# Learning what the RCK C-terminal domain-containing protein asks of a nanobody

The target is the RCK C-terminal domain-containing protein from Actinomycetota.

Target sequence: MADDGDDAHRELRRVVDRLRSMPLTRLGLHAVAARVLAQDLADRGADLAGHQRYVVPDVGDAAVGDQVAVTGRDLLVLTGPGDTQWLAGRLRDFRLDL

Starting nanobody, numbered straight along the chain: QVQLVESGGGLVQAGGSLRLSCVVSGSTSSISSMGWYRQAPGKQRELVAAITSSGRTYYVDSVKGRFTISKDNAKKTVYLQMNSLKPEDTADYFCNLDFRESPDGGVWGQGTQVTVSS

Predicted starting complex, target first:
């Protein structure tokens, strides 16, 4: 509970590392799911910041790890330590399907 | 050793439907995701749909609302229901699956041809 922020950072690192290290032939099955994850993170961050939502662009399968990293790090900054349960859970659920 | 056999392809008129099947044989305990790809002549192979071990489904935009991926764990089978078919859907369709522990990537089937006539 007090460490939910640490859990979310750890889950983000795990997801990003897996996506960045995955061979392209495996990444294809996960790339749409990873873009949906990045979009969910971006939407949450935009909502918290009071900004209009934007589309995370599809710029190829090789970019999905970086897209999750950027949207996740932005969201961690906005969420603060006491409000990361959704993020940690979302990331863990995605990681367990990898 | 895991093997995939696709079936269900054929010739169909635009607007029609087909159901593809992919039967998985061998050990399946480490499979994380399964999916369908397609390859039209002269084009790169592209993802169509994926289903995760937890049952979540994902689709590329061009097939959303028309195609449905599903699985039957008891039969070790992944399905692709294709409705409202268009000539642009004409391609070889390949089943693919991913192993959590595989260093070399996933396993591919030999494909099944889908031809949609106008």
């Amino acid at each position: 509970m007090a460490d939910d922020g640490d859990d979310a950072h750890r889950e983000l690192r795990r997801v990003v590392d897996r996506l960045r290290s995955m061979p392209l032939t495996r990444l294809g099955l996960h790339a749409v799911a990873a873009r949906v994850l990045a979009q969910d993170l971006a939407d949450r961050g935009a909502d918290l910041a009071g900004h209009q939502r934007y589309v995370v662009p599809d710029v190829g399968d090789a970019a999905v790890g970086d897209q999750v990293a950027v949207t996740g790090r932005d969201l961690l900054v906005l969420t603060g330590p006491g409000d990361t349960q959704w993020l940690a859970g979302r990331l863990r659920d995605f990681r367990l399907d990898l | 050793q895991v093997q995939l056999v696709e079936s269900g392809g054929g010739l169909v008129q635009a607007g029609g439907s087909l159901r593809l099947s992919c039967v998985v044989s061998g050990s399946t305990s480490s499979i994380s995701s399964m999916g369908w790809y397609r390859q039209a002549p002269g084009k790169q192979r592209e993802l169509v749909a994926a289903i995760t071990s937890s049952g979540r489904t994902y689709y590329v935009d061009s097939v959303k609302g028309r195609f449905t991926i599903s699985k039957d764990n008891a039969k070790k089978t992944v399905y692709l229901q294709m409705n409202s078919l268009k000539p642009e859907d004409t391609a070889d369709y390949f089943c693919n699956l991913d192993f959590r522990e595989s260093p070399d990537g996933g396993v591919w089937g030999q494909g099944t041809q889908v031809t949609v006539s106008s």

All structures and binding effects described here are computed; none has been measured.

## Glutamine in place of Ser32, threonine in place of Ser33

Two neighbours in the first binding loop (CDR1) of the starting design, the first incumbent, change together. Does the pair help?

Prediction: predicted affinity falls sharply, and the incumbent stays. Its Ser33 rests against the target's Leu29, while Ser32 only grazes His30, Asp97 and Leu98. With both changes, the model settles on no reliable placement. Both new side chains are larger, so crowding is a possible reason, but the pair cannot show which one matters.

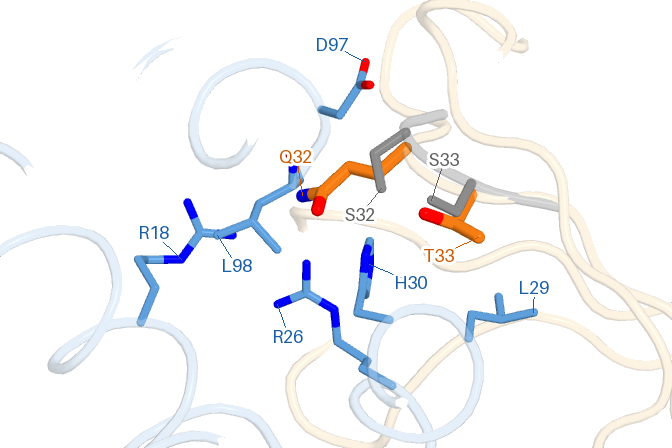
Glutamine in place of Ser32 and threonine in place of Ser33, laid onto the incumbent's pose, with old side chains gray, new ones orange, and target residues including Leu29, His30 and Asp97 blue. The close-ups each come from a single predicted structure, whose polar contacts are dashed; the description keeps to bonds found in a majority of the models.

## Methionine in place of Arg100

Arg100 sits in the third binding loop (CDR3). What happens when methionine, also long but uncharged, replaces it?

Prediction: a large drop in predicted affinity, so the incumbent is kept. The arginine side chain hydrogen-bonds to the target's backbone at Leu96 and Leu98, near the end of the chain. Methionine probably cannot replace those bonds, and no dependable pose emerges. This change is made alone, so the loss belongs to it.

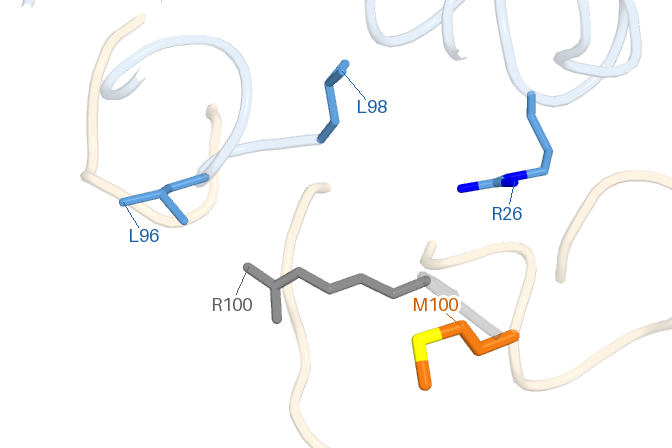
Methionine in place of Arg100, laid onto the incumbent's pose, with target residues Arg26, Leu96 and Leu98.

## Tyrosine in place of Ser33 and of Arg100

Could two tyrosines, one in CDR1 and one in CDR3, serve this design better?

Prediction: predicted affinity again falls a long way; the incumbent holds. Ser33 loses its place against the target's Leu29, and Arg100 its hydrogen bonds to the backbone of Leu96 and Leu98. The model finds no convincing replacement for either. Tyrosine lacks arginine's positive charge, which may matter at 100, though the damage cannot be divided between the two positions.

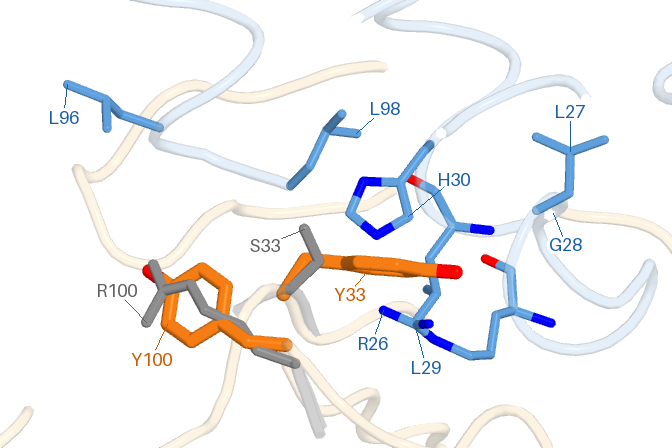
Tyrosine in place of Ser33 and of Arg100, laid onto the incumbent's pose, with target residues including Leu29, Leu96 and Leu98.

## Aspartate in place of Ser32, tryptophan in place of Ala50

This design puts an acid in CDR1 and a large aromatic ring in CDR2. Is either welcome?

Prediction: predicted affinity falls, plainly but less steeply than in the designs above, and the incumbent remains. Ser32 lightly touches the target's His30, Asp97 and Leu98; Ala50 lightly touches Leu29. The variant has no trustworthy pose. A second negative charge near Asp97 may be unfavorable, but tryptophan's bulk could equally be at fault.

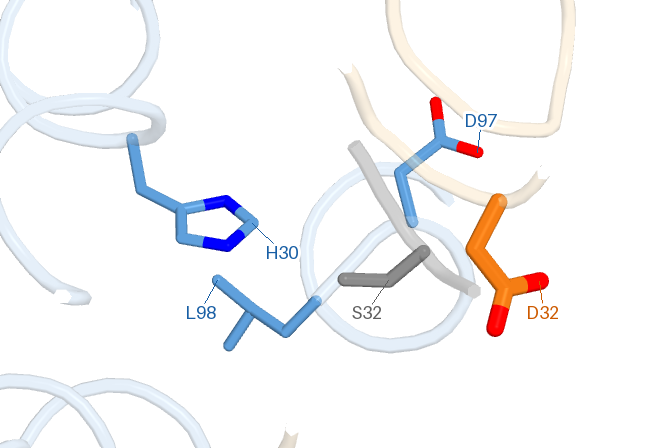
Aspartate in place of Ser32, laid onto the incumbent's pose, with target residues His30, Asp97 and Leu98.

## Lysine in place of Phe99

In CDR3, a greasy aromatic gives way to a charged, flexible side chain. Gain or loss?

Prediction: predicted affinity rises, and this design becomes the incumbent. The listed contact is the same before and after: the binder's own backbone at position 99 hydrogen-bonds to the target's Arg26. Neither side chain has a recorded contact with the target, so the contacts do not explain the gain.

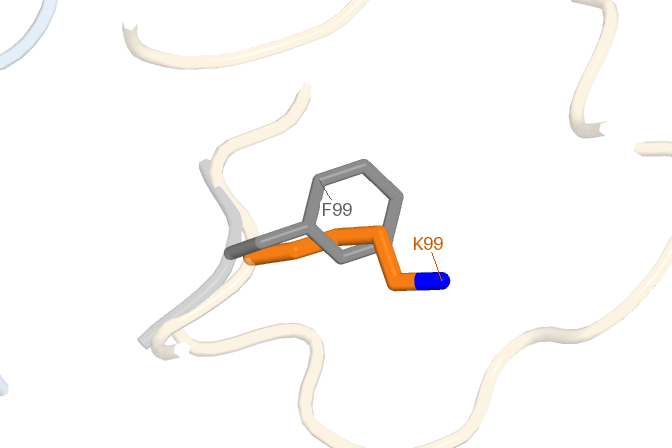
Lysine in place of Phe99, with no target residue close enough to be drawn.

## Leucine in place of Tyr58, tyrosine in place of Arg100

With Lys99 now in the incumbent, can CDR2 do without its aromatic ring at 58 while CDR3 takes one at 100?

Prediction: predicted affinity drops steeply, and the incumbent is unchanged. Tyr58 packs against the target's Val32, Ala33 and Val36. Arg100 bonds to the backbone of Leu96 and Leu98 and also lies against Leu98. The variant's pose is too uncertain to show what survives. Loss of arginine's charge is again a plausible factor, but leucine at 58 may contribute.

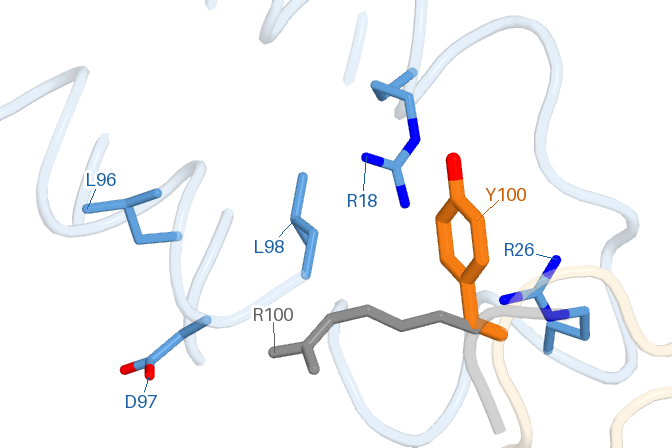
Tyrosine in place of Arg100, laid onto the incumbent's pose, with target residues including Arg26, Leu96 and Leu98.

## Arginine in place of Ile31, threonine in place of Gly106

One change adds charge to CDR1, the other a small side chain to CDR3. Do they earn their place?

Prediction: up goes predicted affinity, and the design is the new incumbent. Ile31 had no lasting contact; Arg31's side chain hydrogen-bonds to the target's backbone at Leu96. Gly106 only brushed Arg26, whereas Thr106 packs against it. Ser33 and Ala50 lose their packing on Leu29, so the gain comes at some cost. The new contacts may outweigh it, but the pair shares the credit.

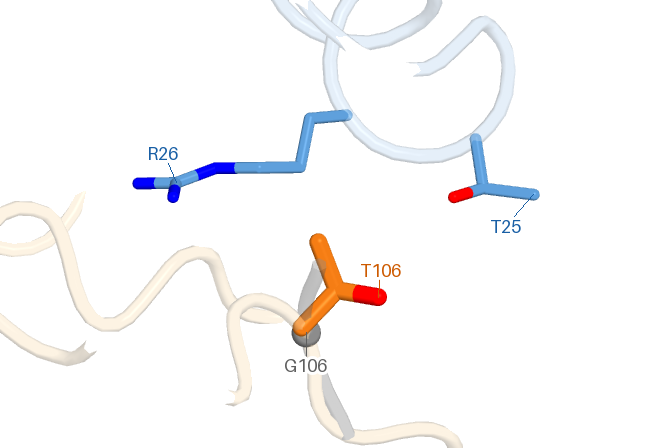
Threonine in place of Gly106, with target residues Thr25 and Arg26.

## Isoleucine in place of Thr28, serine in place of Arg100

What if CDR1 becomes greasier and the CDR3 arginine shrinks to serine?

Prediction: predicted affinity falls heavily; the incumbent stands. Thr28 has no steady contact with the target. Arg100 has several: its backbone bonds to Arg26, and its side chain to the backbone of Leu96 and Leu98. No settled pose is found for the variant. Serine is probably too short to do arginine's work, although the isoleucine is not cleared of blame.

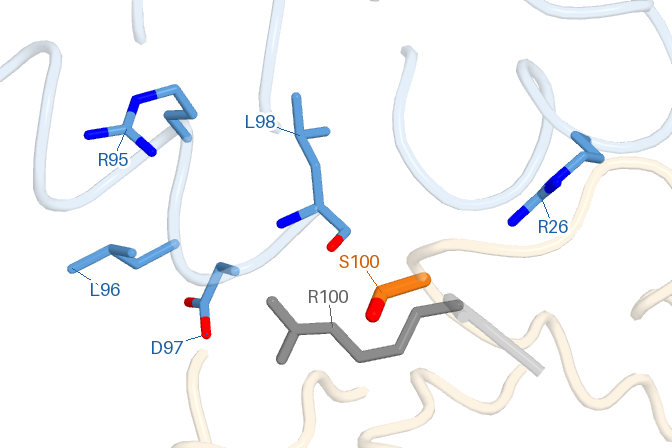
Serine in place of Arg100, laid onto the incumbent's pose, with target residues including Arg26, Leu96 and Leu98.

## Leucine in place of Arg31, glutamate in place of Tyr59

Can the incumbent give up its CDR1 arginine and also take an acid in CDR2?

Prediction: predicted affinity is much lower, and the incumbent carries on. Arg31's bond to the target's Leu96 backbone disappears, as does Tyr59's faint touch on Val32, and the whole pose shifts. Leucine's side chain cannot hydrogen-bond, which fits the first loss. How much glutamate adds is unknown.

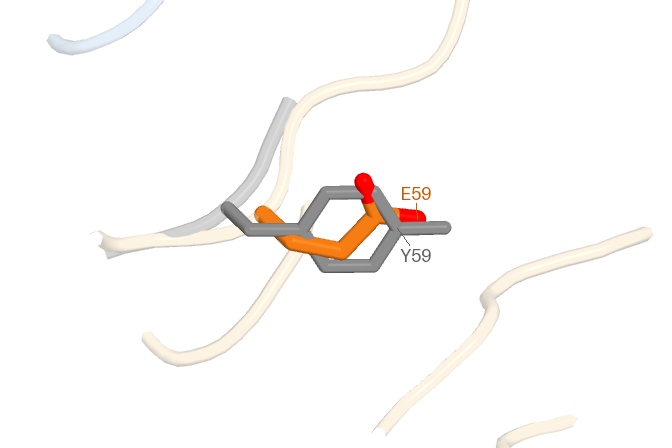
Glutamate in place of Tyr59, with no target residue close enough to be drawn.

## Asparagine in place of Arg31 and of Arg56

Two arginines, in CDR1 and CDR2, become asparagine, which is polar but neutral. Is polarity enough?

Prediction: far lower predicted affinity, with no change of incumbent. Arg31 bonds to the backbone of Leu96, and Arg56 forms a salt bridge with the target's Asp97. Neither contact can be traced in the variant, whose placement is unreliable. Neutral asparagine cannot form a salt bridge, a likely part of the loss.

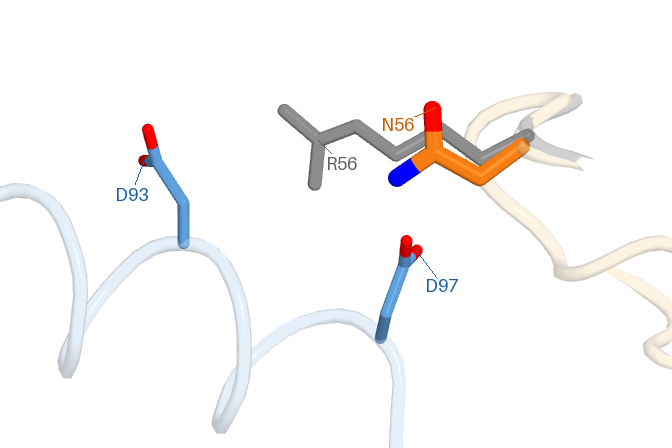
Asparagine in place of Arg56, laid onto the incumbent's pose, with target residues Asp93 and Asp97.

## Methionine in place of Ala50, phenylalanine in place of Arg56

Would more greasy surface in CDR2 do better?

Prediction: predicted affinity plunges, leaving the incumbent in place. Ala50 makes only slight contact with the target's Leu29, while Arg56 pairs with Asp97. The model offers no firm pose for the variant. Phenylalanine has no charge to offer Asp97, which probably hurts, though the larger side chain at 50 is a second suspect.

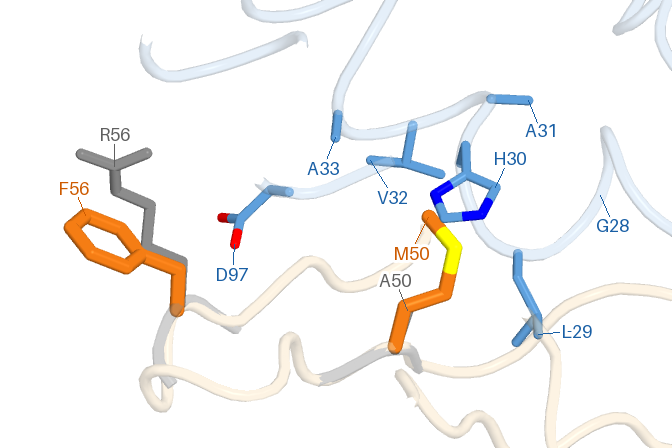
Phenylalanine in place of Arg56 and methionine in place of Ala50, laid onto the incumbent's pose, with target residues including Leu29, Val32 and Asp97.

## Lysine in place of Gly35 and of Leu97

How does the interface take two new positive charges, one in CDR1 and one in CDR3?

Prediction: badly, with a large fall in predicted affinity; the incumbent is retained. Gly35 and the binder's Leu97 both lightly touch the target's Leu29. No clear pose remains with the lysines. Long, charged side chains seem a poor match for a greasy leucine, but the two cannot be judged separately.

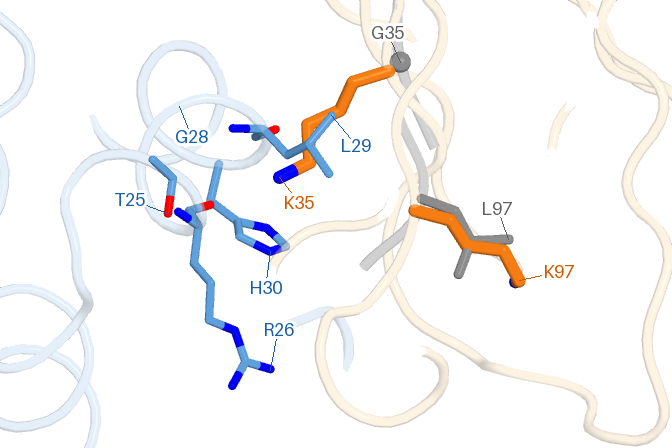
Lysine in place of Gly35 and of Leu97, laid onto the incumbent's pose, with target residues including Arg26, Leu29 and His30.

## Leucine in place of Arg56, glycine in place of Ser102

Here CDR2 loses a charge and CDR3 a small polar side chain. Can the incumbent spare them?

Prediction: it cannot, as predicted affinity falls far below the incumbent's. Arg56 holds its salt bridge with Asp97, while Ser102 merely skims the target's Arg26. The variant's pose cannot be relied on. Leucine, being uncharged, cannot pair with Asp97, the likelier source of harm, though glycine's share is untested.

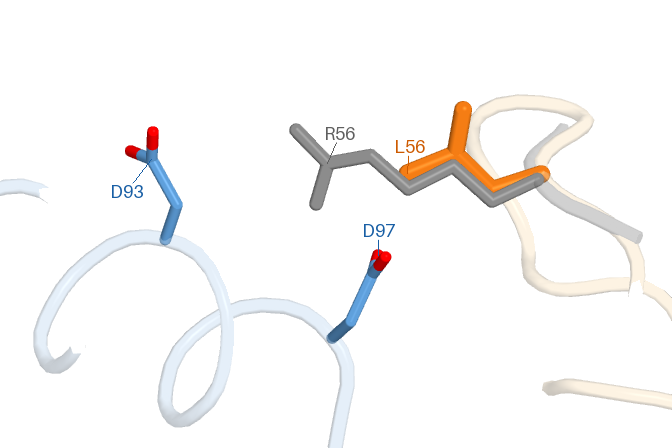
Leucine in place of Arg56, laid onto the incumbent's pose, with target residues Asp93 and Asp97.

## Lysine in place of Arg56, isoleucine in place of Thr106

One positive charge replaces another in CDR2, and CDR3 becomes greasier at 106. What follows?

Prediction: predicted affinity rises, and a new incumbent takes over. Lys56 keeps the salt bridge with Asp97. Ile106 packs against the target's Thr25 as well as Arg26, where Thr106 reached only Arg26. Asn96 gives up its packing on Leu29. The wider contact at 106 may help, but the two changes arrive together.

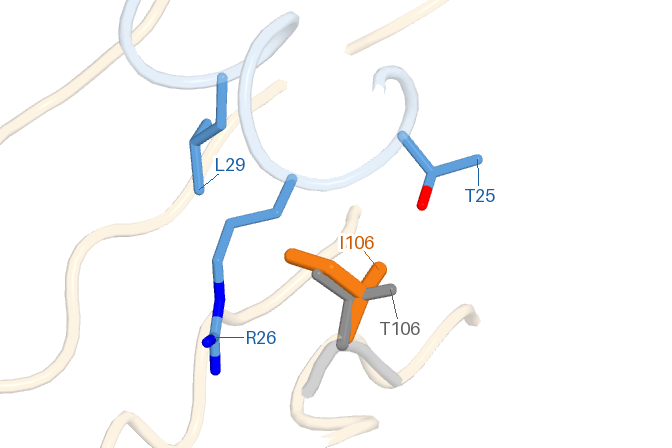
Isoleucine in place of Thr106, with target residues Thr25, Arg26 and Leu29.

## Phenylalanine in place of Tyr58, lysine in place of Asp98

The ring at 58 stays but loses its hydroxyl, and the charge at 98 is reversed. Does the binder still sit the same way?

Prediction: no, and predicted affinity falls greatly, so the incumbent survives. Tyr58 packed on Val32, Ala33 and Val36; Phe58 lies on the target's Pro81 and Gly82. Asp98 had a salt bridge with Arg26 and a hydrogen bond to His30; Lys98 pairs with Asp83 instead. Two positive charges, Lys98 and Arg26, would repel, which may favor the move. Phenylalanine's own effect stays hidden.

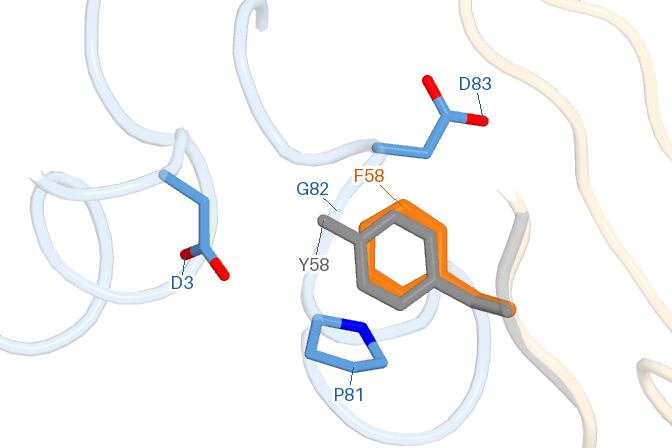
Phenylalanine in place of Tyr58, with the old binder laid onto the new pose and target residues Asp3, Pro81, Gly82 and Asp83.

## Arginine in place of Tyr58

Now position 58 changes alone, to a long, charged side chain. Is it tolerated?

Prediction: predicted affinity falls a long way, and the incumbent is kept. Tyr58's packing on Val32, Ala33 and Val36 has no confirmed successor, because the pose is unclear. A positive charge probably suits this greasy patch poorly. With nothing else altered, the loss is arginine's.

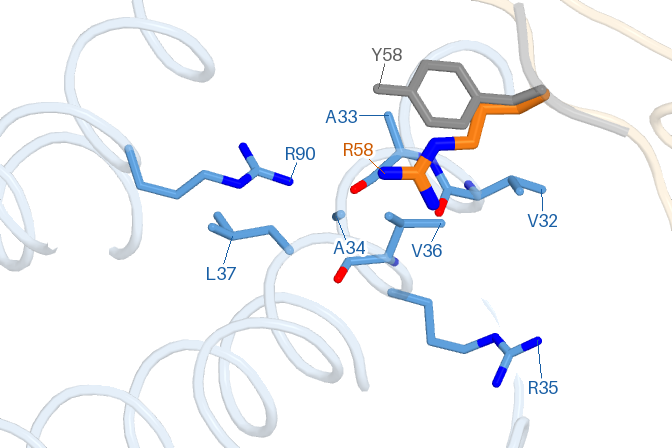
Arginine in place of Tyr58, laid onto the incumbent's pose, with target residues including Val32, Ala33 and Val36.

## Aspartate in place of Ser54

Ser54, in CDR2, gains a negative charge and little size. Small matter or serious one?

Prediction: serious, with a steep decline in predicted affinity and the same incumbent. Ser54 hydrogen-bonds to the target's Asp97 through both its backbone and its side chain. The variant yields no solid pose. Two negative charges side by side should repel, and this lone change bears the whole loss.

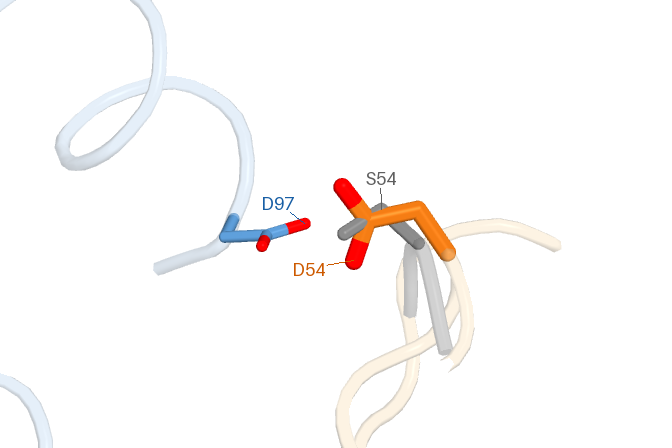
Aspartate in place of Ser54, laid onto the incumbent's pose, with target residue Asp97.

## Aspartate in place of Tyr58, glycine in place of Pro103

What does an acid do at 58, with CDR3 also losing a proline?

Prediction: predicted affinity collapses relative to the incumbent, which stays. Tyr58 packs on Val32, Ala33 and Val36; Pro103 barely meets Arg26. Once more, the modelled placement is doubtful. A charged aspartate is a likely misfit on the greasy patch, though the proline change may add to the fall.

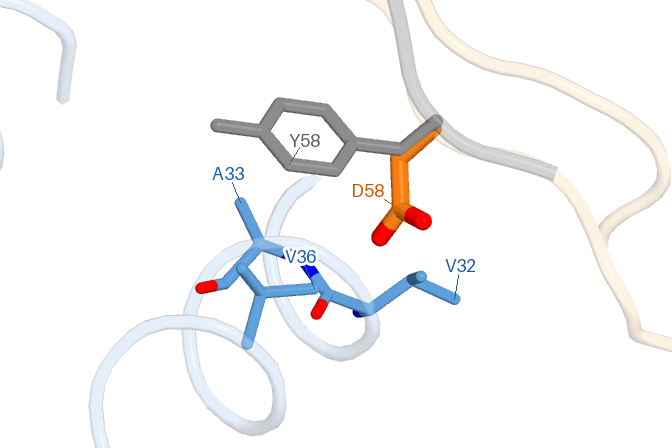
Aspartate in place of Tyr58, laid onto the incumbent's pose, with target residues Val32, Ala33 and Val36.

## The best design

The last incumbent is the best overall, with predicted affinity far above the starting design's. It carries Arg31, Lys56, Lys99 and Ile106.

Final sequence: QVQLVESGGGLVQAGGSLRLSCVVSGSTSSRSSMGWYRQAPGKQRELVAAITSSGKTYYVDSVKGRFTISKDNAKKTVYLQMNSLKPEDTADYFCNLDKRESPDGIVWGQGTQVTVSS

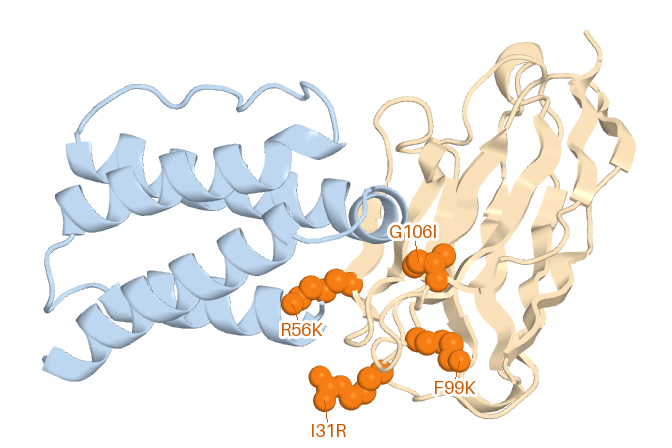
The whole final complex, target pale blue and binder pale orange, with the side chains that differ from the start as orange spheres.

## What this target wants from a binder

The predictions favor a binder that surrounds the target's Asp97 with small polar groups and one positive charge. Thr52, Ser53 and Ser54 hydrogen-bond to it, and position 56 supplies the charge. Arginine and lysine both keep that salt bridge, while designs with asparagine, phenylalanine or leucine there all fall, though always alongside another change. An acid at 54 is best avoided.

Tyrosine is the favored side chain at 58, against Val32, Ala33 and Val36. Arginine alone fails there; leucine, phenylalanine and aspartate fail only in company, so their own effects are less certain.

In CDR3, Arg100 looks hard to replace. Methionine fails alone, and tyrosine and serine fail in pairs. Asp98 suits Arg26 and His30, and the one design that reverses its charge moves elsewhere on the target. Lysine at 99 is favored for reasons the contacts do not reveal. Isoleucine at 106 and arginine at 31 appear in improved designs, but neither is tested alone.

Around Leu29, the predictions favor keeping Ser33 and the small Ala50 and Gly35, and avoiding added bulk or charge. That advice is tentative, since every change there came with another.